Designing a minibinder against a MarR family regulator

A phenylalanine sits on a helix near the start of the target chain, a large aromatic ring in a stretch rich in charged residues. It belongs to a bacterial MarR family winged helix-turn-helix transcriptional regulator, and our binder is a 68-residue miniprotein with two helices. Every structure and outcome here is a computed prediction, untested at the bench.

The target sequence: MTATKPEREEAFVFMRQIVREHGRAGEEWIRERDISLEQGYILGYLIDHPGSIQRDVARAMHRGEANASSMLQKLERRGLVERRAEAGNDRVKRVYVTPEGAALINGLDTAMAGVDKQVLACLTVEQRTALRDILRTVATHLDTATIVAS

The starting binder: PDLSDSEVMAVILVNARVVAEAFLEDKREGRRRGEGDGDEEGEREREEFAREANIDLYWVFLYLRRHS

Predicted starting complex, target first:
């Protein structure tokens, strides 16, 4: 532990500002399409984990099962997810993203390419490379999240 | 190297999550110690960050899943 409390708070502010501005653009894109950020997250999770049960979704959201159930019902009414009974066990329902839900999320990827460019527009290629390398080094040592593979 | 803007943003978001988690842990540690740091502005800032970090966390995971 080398940084003092005030120094960690300043780095925190800068990182928060970057993430907030980036997320604001993404959230606005999503809201214009009548879903919330949490709903977008659930769709993304289900694309990677098709056939998850409601408990799995609740755990991934860090939410109670009742909240997750309510959110999934809303997505199902919108035709963005569907629930299927497990073969031979009607008590267990598995959740899948529909083609419509997947198309919505894929559109987000395209829209965010422009946002990513705009957020980083003030940096040179050399500065972006240096920033990535420094931050990747920190993230690798913390053993916390999978760094996005390119 | 051929570096995409999305790759840079992904690394930024990963580090922002790590920093947010460390900041929240430090806030809990300060409360347990009972130190007389009565900085109301700093405490309000930390509370606001915790709320926004929850929103940013959903965004971070959504974005990273789509750019992994």
């Amino acid at each position: 532990m080398t940084a003092t409390k005030p120094e960690r708070e300043e780095a925190f502010v800068f990182m928060r500002q970057i993430v907030r501005e980036h997320g604001r653009a993404g959230e606005e894109w999503i809201r214009e399409r009548d879903i919330s950020l949490e709903q977008g997250y659930i769709l993304g999770y289900l694309i990677d984990h098709p056939g998850s049960i409601q408990r799995d979704v609740a755990r991934a959201m860090h939410r109670g099962e009742a909240n997750a159930s309510s959110m999934l019902q809303k997505l199902e009414r919108r035709g963005l997810v569907e629930r299927r009974a497990e073969a031979g066990n009607d008590r267990v329902k598995r959740v899948y993203v529909t083609p419509e839900g997947a198309a919505l999320i894929n559109g987000l990827d395209t829209a965010m390419a422009g946002v990513d460019k705009q957020v980083l527009a003030c940096l040179t290629v050399e500065q972006r490379t240096a920033l990535r390398d420094i931050l990747r080094t920190v993230a690798t040592h913390l053993d916390t999240a999978t760094i996005v593979a390119s | 190297p051929d570096l995409s803007d999305s790759e840079v943003m992904a690394v930024i978001l990963v580090n922002a999550r790590v920093v947010a988690e460390a900041f929240l842990e430090d806030k809990r540690e300060g409360r347990r110690r009972g130190e007389g740091d009565g900085d109301e502005e700093g405490e309000r800032e930390r509370e606001e960050f915790a709320r926004e970090a929850n929103i940013d966390l959903y965004w971070v995971f959504l974005y990273l899943r789509r750019h992994s």

Each variant is made from, and compared with, the best design so far, which I call the reference.

1. W59H and L64M both change the binder's second helix. The starting design has no reliable placement on the target, so Trp59 and Leu64 have no assignable contacts. The way I see it, the pair is a loss for predicted binding. The variant cannot be placed either, which leaves the cause open.

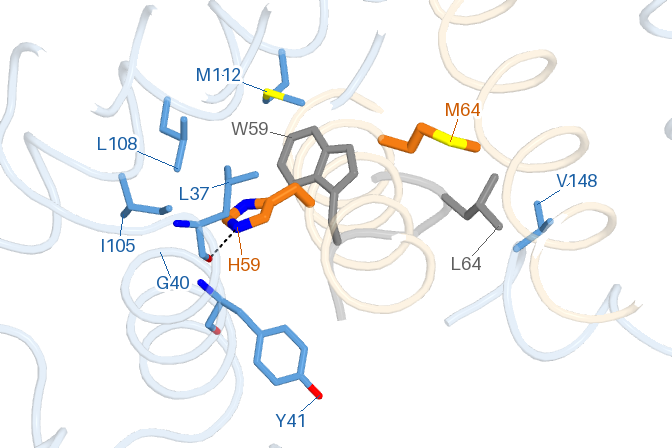
W59H and L64M near target Tyr41, Leu108 and Met112, with the old binder laid onto the new pose, old side chains gray, new ones orange and target residues blue. These views use one predicted model apiece and draw its polar contacts as dashes; the text counts only contacts that most of the models share.

2. W59S and R65M replace the same tryptophan with a small serine and remove a positive charge, again with no known contacts to go on. This variant's predicted affinity decreases, and its position remains uncertain. Both variants so far give up Trp59, hinting that the large ring matters, though neither isolates it.

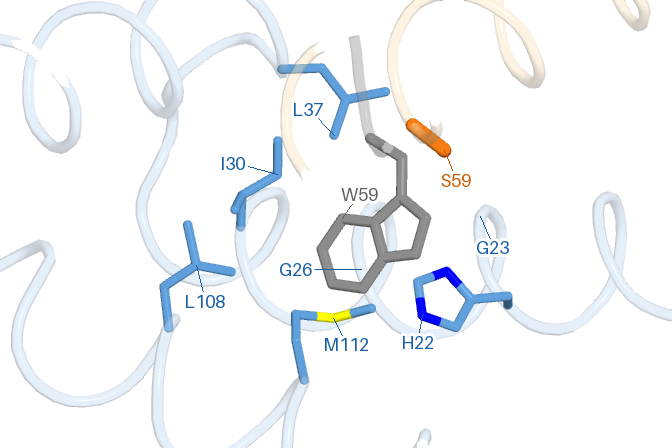
W59S with target residues including His22, Leu37 and Met112.

3. E7D shortens an acidic side chain on the binder's first helix, whose partners are unknown. Following E7D, the binder is predicted to bind about as strongly as before. There is still no dependable complex to interpret.

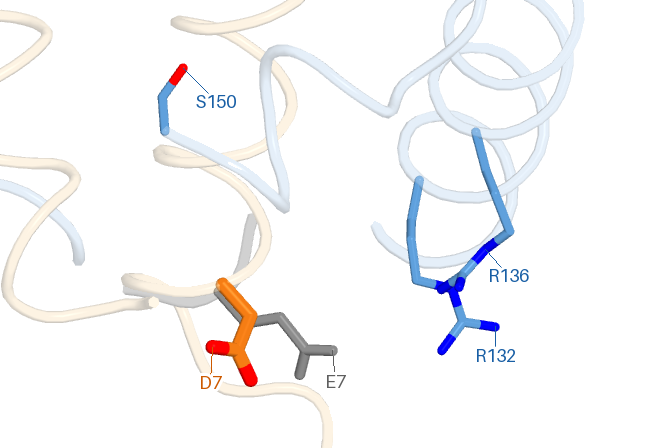
E7D with target Arg132, Arg136 and Ser150.

4. R66K exchanges one positive residue for another near the end of the still unplaced binder. The effect on predicted binding is neutral. No trustworthy contacts emerge, and the starting design remains the reference.

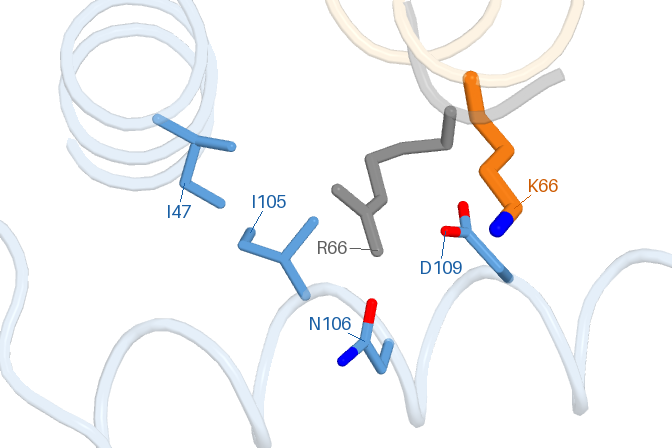
R66K with target Ile47, Ile105, Asn106 and Asp109.

5. L62R puts a long, positive side chain on the second helix, replacing a leucine with no assignable partners. As I see it, L62R is a gain for predicted binding, and it enters the reference. The binder now has a credible placement, with its Arg62 forming a salt bridge to target Asp48 and resting against Asp109. A positive charge probably suits these acidic neighbors better than a greasy leucine.

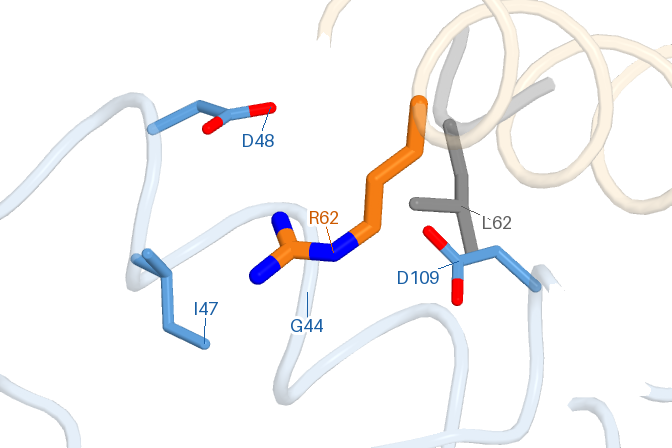
L62R near target Asp48 and Asp109, with the old binder laid onto the new pose.

6. D2P and D56Q remove two negative charges. Binder Asp2, in the opening loop, only grazes target Arg132, while Asp56, on the second helix, lies against target His22 and hydrogen bonds to it. The variant's predicted affinity increases greatly, and both mutations carry forward. Pro2 nestles against target Val125 and Arg128. Gln56 keeps the His22 interactions, touches target Val19 and Gly23, and hydrogen bonds to the Val19 backbone. Elsewhere, binder Arg46 meets target Phe12 and binder Arg51 bonds to the backbone of target Met61, while binder Arg65 loses a salt bridge to target Asp48. Proline's nonpolar ring and glutamine's longer reach could both help, but their contributions cannot be separated.

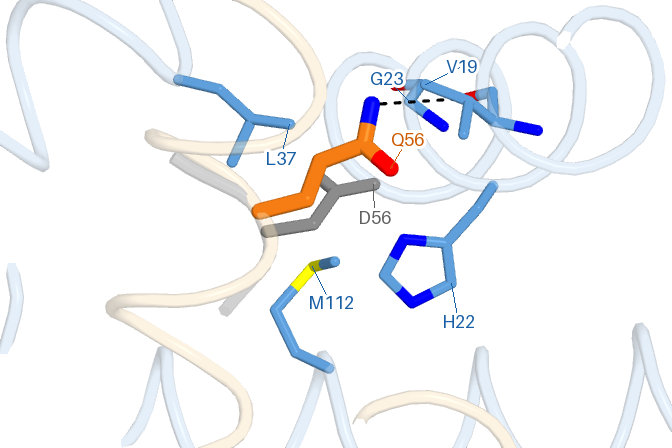
D56Q with target residues including Val19, His22 and Gly23.

7. Y58F removes the hydroxyl from binder Tyr58, which leans on target Tyr41 and Gly44 and hydrogen bonds to Asp48 and the Gly44 backbone. Following Y58F, modelled binding is about as strong as before, so the reference stays. Phe58 loses both hydrogen bonds but keeps the packing, suggesting that the ring does most of the work.

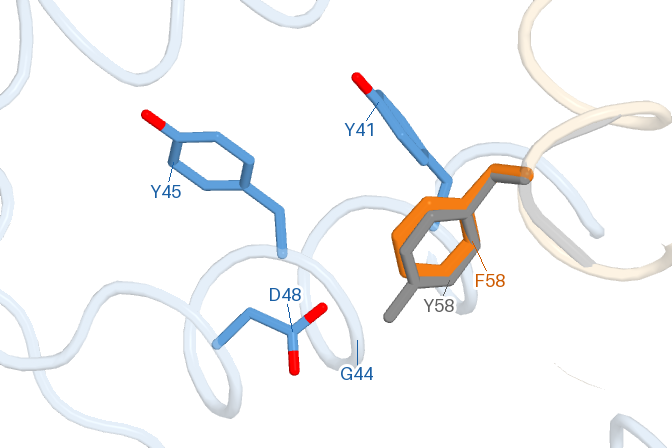
Y58F with target Tyr41, Gly44, Tyr45 and Asp48.

8. A53V enlarges a second-helix alanine that just brushes target Val19. The effect on computed binding is neutral, and the mutation is dropped. Val53 makes fuller contact with Val19, but that may add little where the binder already covers this residue.

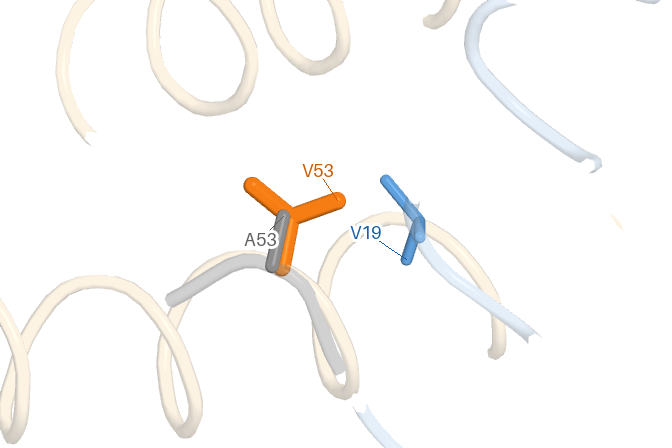
A53V with target Val19.

9. M9N puts a short, polar side chain on the first helix, where Met9 lies among target Ile18, His22, Asp116, Val119 and Leu120. The way I see it, M9N is a large loss for predicted binding, and the reference keeps Met9. The binder can no longer be placed reliably. Flexible methionine likely fills this largely hydrophobic pocket, whereas asparagine would leave space and bury an amide that prefers water.

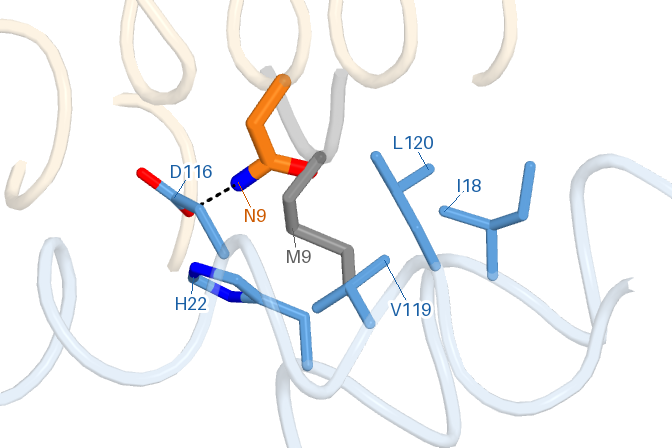
M9N with target Ile18, His22, Asp116, Val119 and Leu120.

10. E52Q and N54W alter two lightly engaged second-helix residues: Glu52 skims target Val19 and Arg20, and Asn54 skims target Tyr41, Ala60 and His62. The variant's predicted affinity is maintained, and neither mutation is kept. Gln52 has no lasting contact, while Trp54 hydrogen bonds to Tyr41. Binder Ala20 gains contact with target Phe12, and binder Glu48 forms a salt bridge with target Arg63. Other packing against target Phe12 and Met15 disappears, so the changes may cancel.

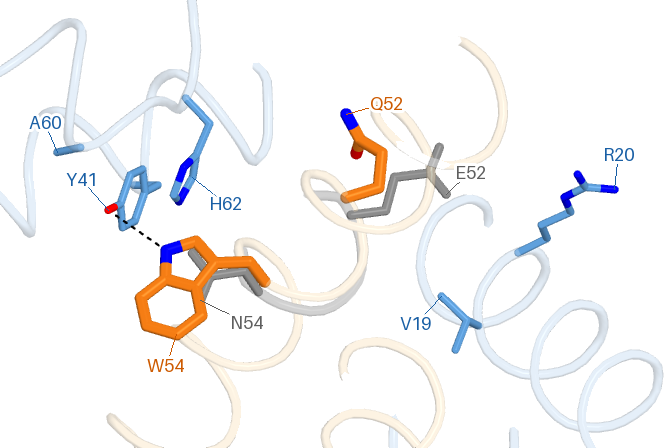
N54W and E52Q with target Val19, Arg20, Tyr41, Ala60 and His62.

11. F49W enlarges a second-helix ring that covers target Phe12, Met15, Arg16 and Val19. Following F49W, the binder is expected to hold on about as strongly as before, so Phe49 stays. Trp49 touches the same residues, and binder Ala53 settles against target Val19. The patch seems to accept a bigger ring without rewarding it.

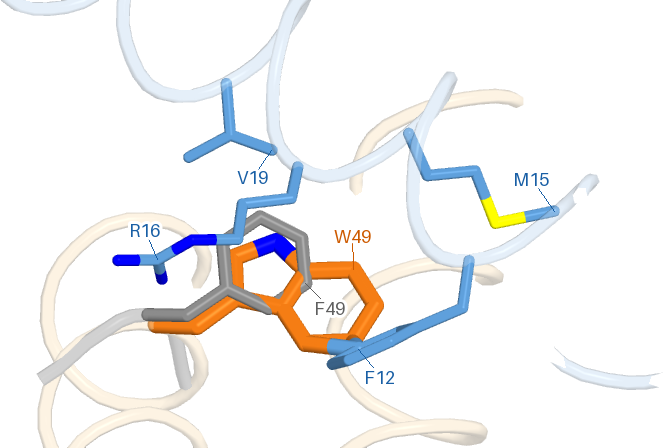
F49W with target Phe12, Met15, Arg16 and Val19.

12. E45D shortens binder Glu45, which lies along target Arg16 and forms a salt bridge with it. The effect on predicted binding is neutral, leaving the reference unchanged. Asp45 makes no consistent contact, but binder Leu3 gains a backbone-to-backbone hydrogen bond with target Arg128, and binder Ala53 meets target Val19. Perhaps these compensate, or perhaps the salt bridge is worth little.

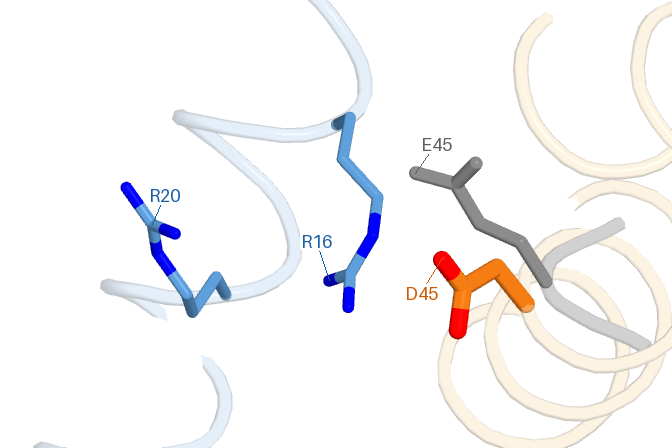
E45D with target Arg16 and Arg20.

13. A53R and Y58Q replace the binder alanine that brushes target Val19 and the tyrosine that engages target Tyr41, Gly44 and Asp48. To my eye, this pair is a large loss for predicted binding, and it is discarded. Arg53 rests on Val19, while Gln58 retains only Tyr41. Binder Trp59 and Arg62 pick up contacts with target Leu37 and Gly44 respectively, but the first helix loses packing against target Met15 and Ile18. Losing the ring is a plausible cause, although a bulky charge at position 53 could also be responsible.

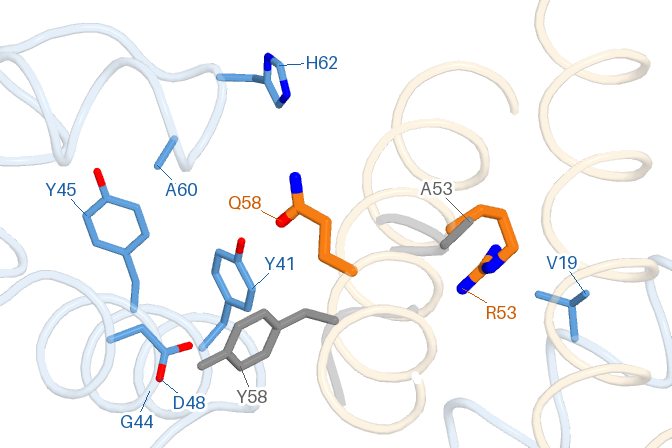
Y58Q and A53R with target residues including Val19, Tyr41, Gly44 and Asp48.

14. R46L puts leucine on the second helix where arginine lies against target Phe12. The R46L variant's predicted affinity increases, making it the reference. Leu46 also sits on Phe12, joined by binder Ala20, and the backbone of binder Leu3 hydrogen bonds to target Arg128. Binder Val19 and Phe49 let go of target Met15. A compact hydrocarbon probably suits the aromatic ring better than a long, charged side chain does.

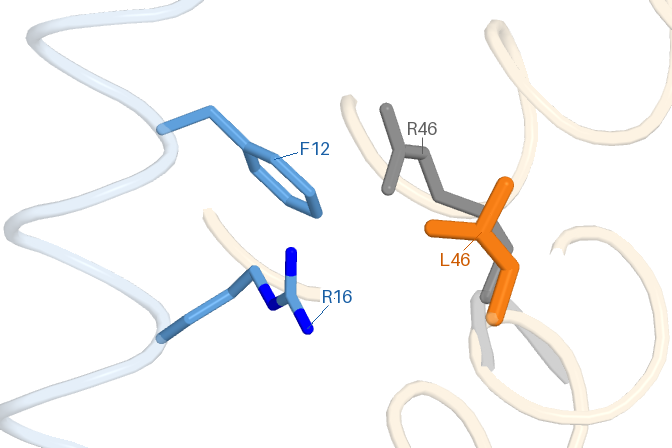
R46L with target Phe12 and Arg16.

15. A53I brings a larger branched side chain to binder Ala53, still only in glancing contact with target Val19. Following A53I, predicted binding is about as strong as before, and alanine stays. Ile53 presses against Val19, while binder Gln56 loses touch with target Gly23. As with valine, extra hydrophobic bulk here appears to offer no net benefit.

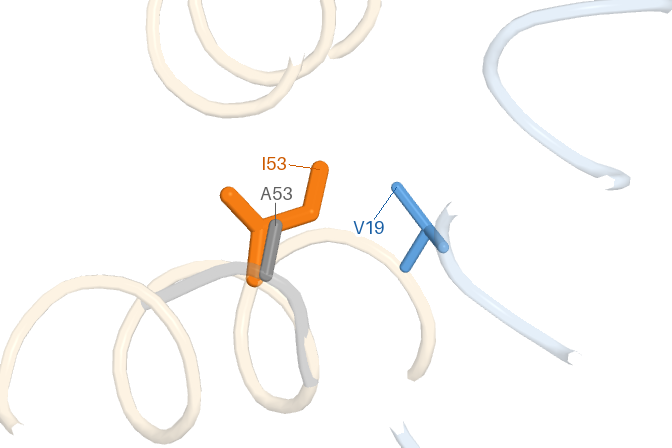
A53I with target Val19.

16. Y58F returns on the current reference, where binder Tyr58 touches target Tyr41 and Gly44 and hydrogen bonds to the Gly44 backbone. The effect on modelled binding is neutral, so it is not carried forward. Phe58 preserves the packing, again suggesting that the hydroxyl is dispensable.

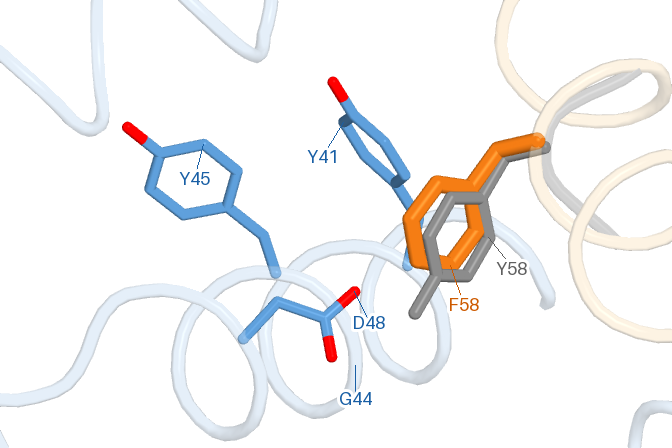
Y58F with target Tyr41, Gly44, Tyr45 and Asp48.

17. G30A joins Y58F, pairing that same change beside target Tyr41 and Gly44 with one at a first-helix glycine that has no regular target partner. The way I see it, the combination is a non-event for predicted binding, and the reference stands. Ala30 also lacks a partner, Phe58 adds target Tyr45 to its packing, and binder Arg65 forms a salt bridge with target Asp48. Alanine generally stabilizes helices relative to glycine, but neither that nor the added contacts yields an evident advantage.

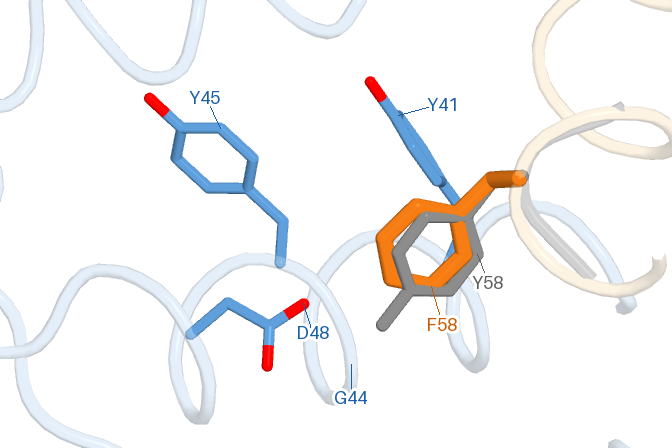
Y58F beside target Tyr41, Gly44, Tyr45 and Asp48.

The best design overall is variant 14, which carries D2P, R46L, D56Q and L62R. It has a confidently modelled interface and is predicted to bind far better than the start.

Its sequence: PPLSDSEVMAVILVNARVVAEAFLEDKREGRRRGEGDGDEEGERELEEFAREANIQLYWVFRYLRRHS

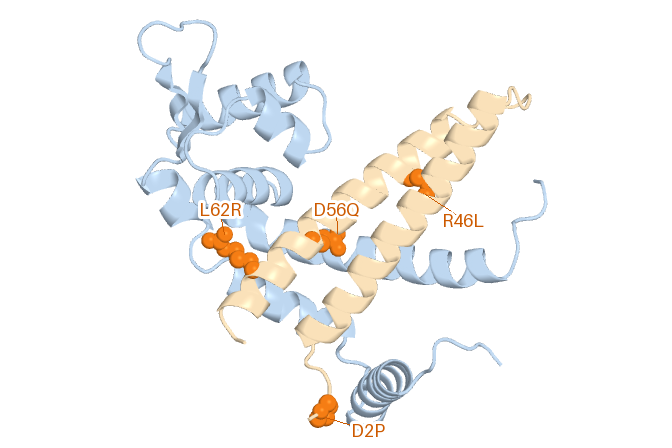
The whole final complex, with the target pale blue, the binder pale orange and side chains that differ from the start as orange spheres.

What does this target want from a binder? The predictions favor hydrophobic side chains along both helices. Methionine at binder position 9 fits the pocket around target Val119 and Leu120. Leucine at 46 covers target Phe12, alongside binder Val19, Ala20, Phe23 and an aromatic residue at 49. At 58, either tyrosine or phenylalanine serves against target Tyr41 and Gly44. Binder Trp59 spans target Tyr41, Ile105, Leu108 and Met112, though its contribution is never tested alone.

Around that core, the predictions favor arginine at binder position 62, by the acidic patch containing target Asp109. Its salt bridge to target Asp48 is absent from the final model, so the broader charge match may matter more than that one bond. They also favor, as a pair, proline at 2 against target Val125 and Arg128 and glutamine at 56 hydrogen bonding to target His22 and the Val19 backbone.

The changes to avoid, by these predictions, are a short polar residue such as asparagine at 9, arginine at 53 combined with glutamine at 58, and the paired mutations that remove Trp59. Extra hydrophobic bulk at 49 or 53 is tolerated but brings no predicted gain.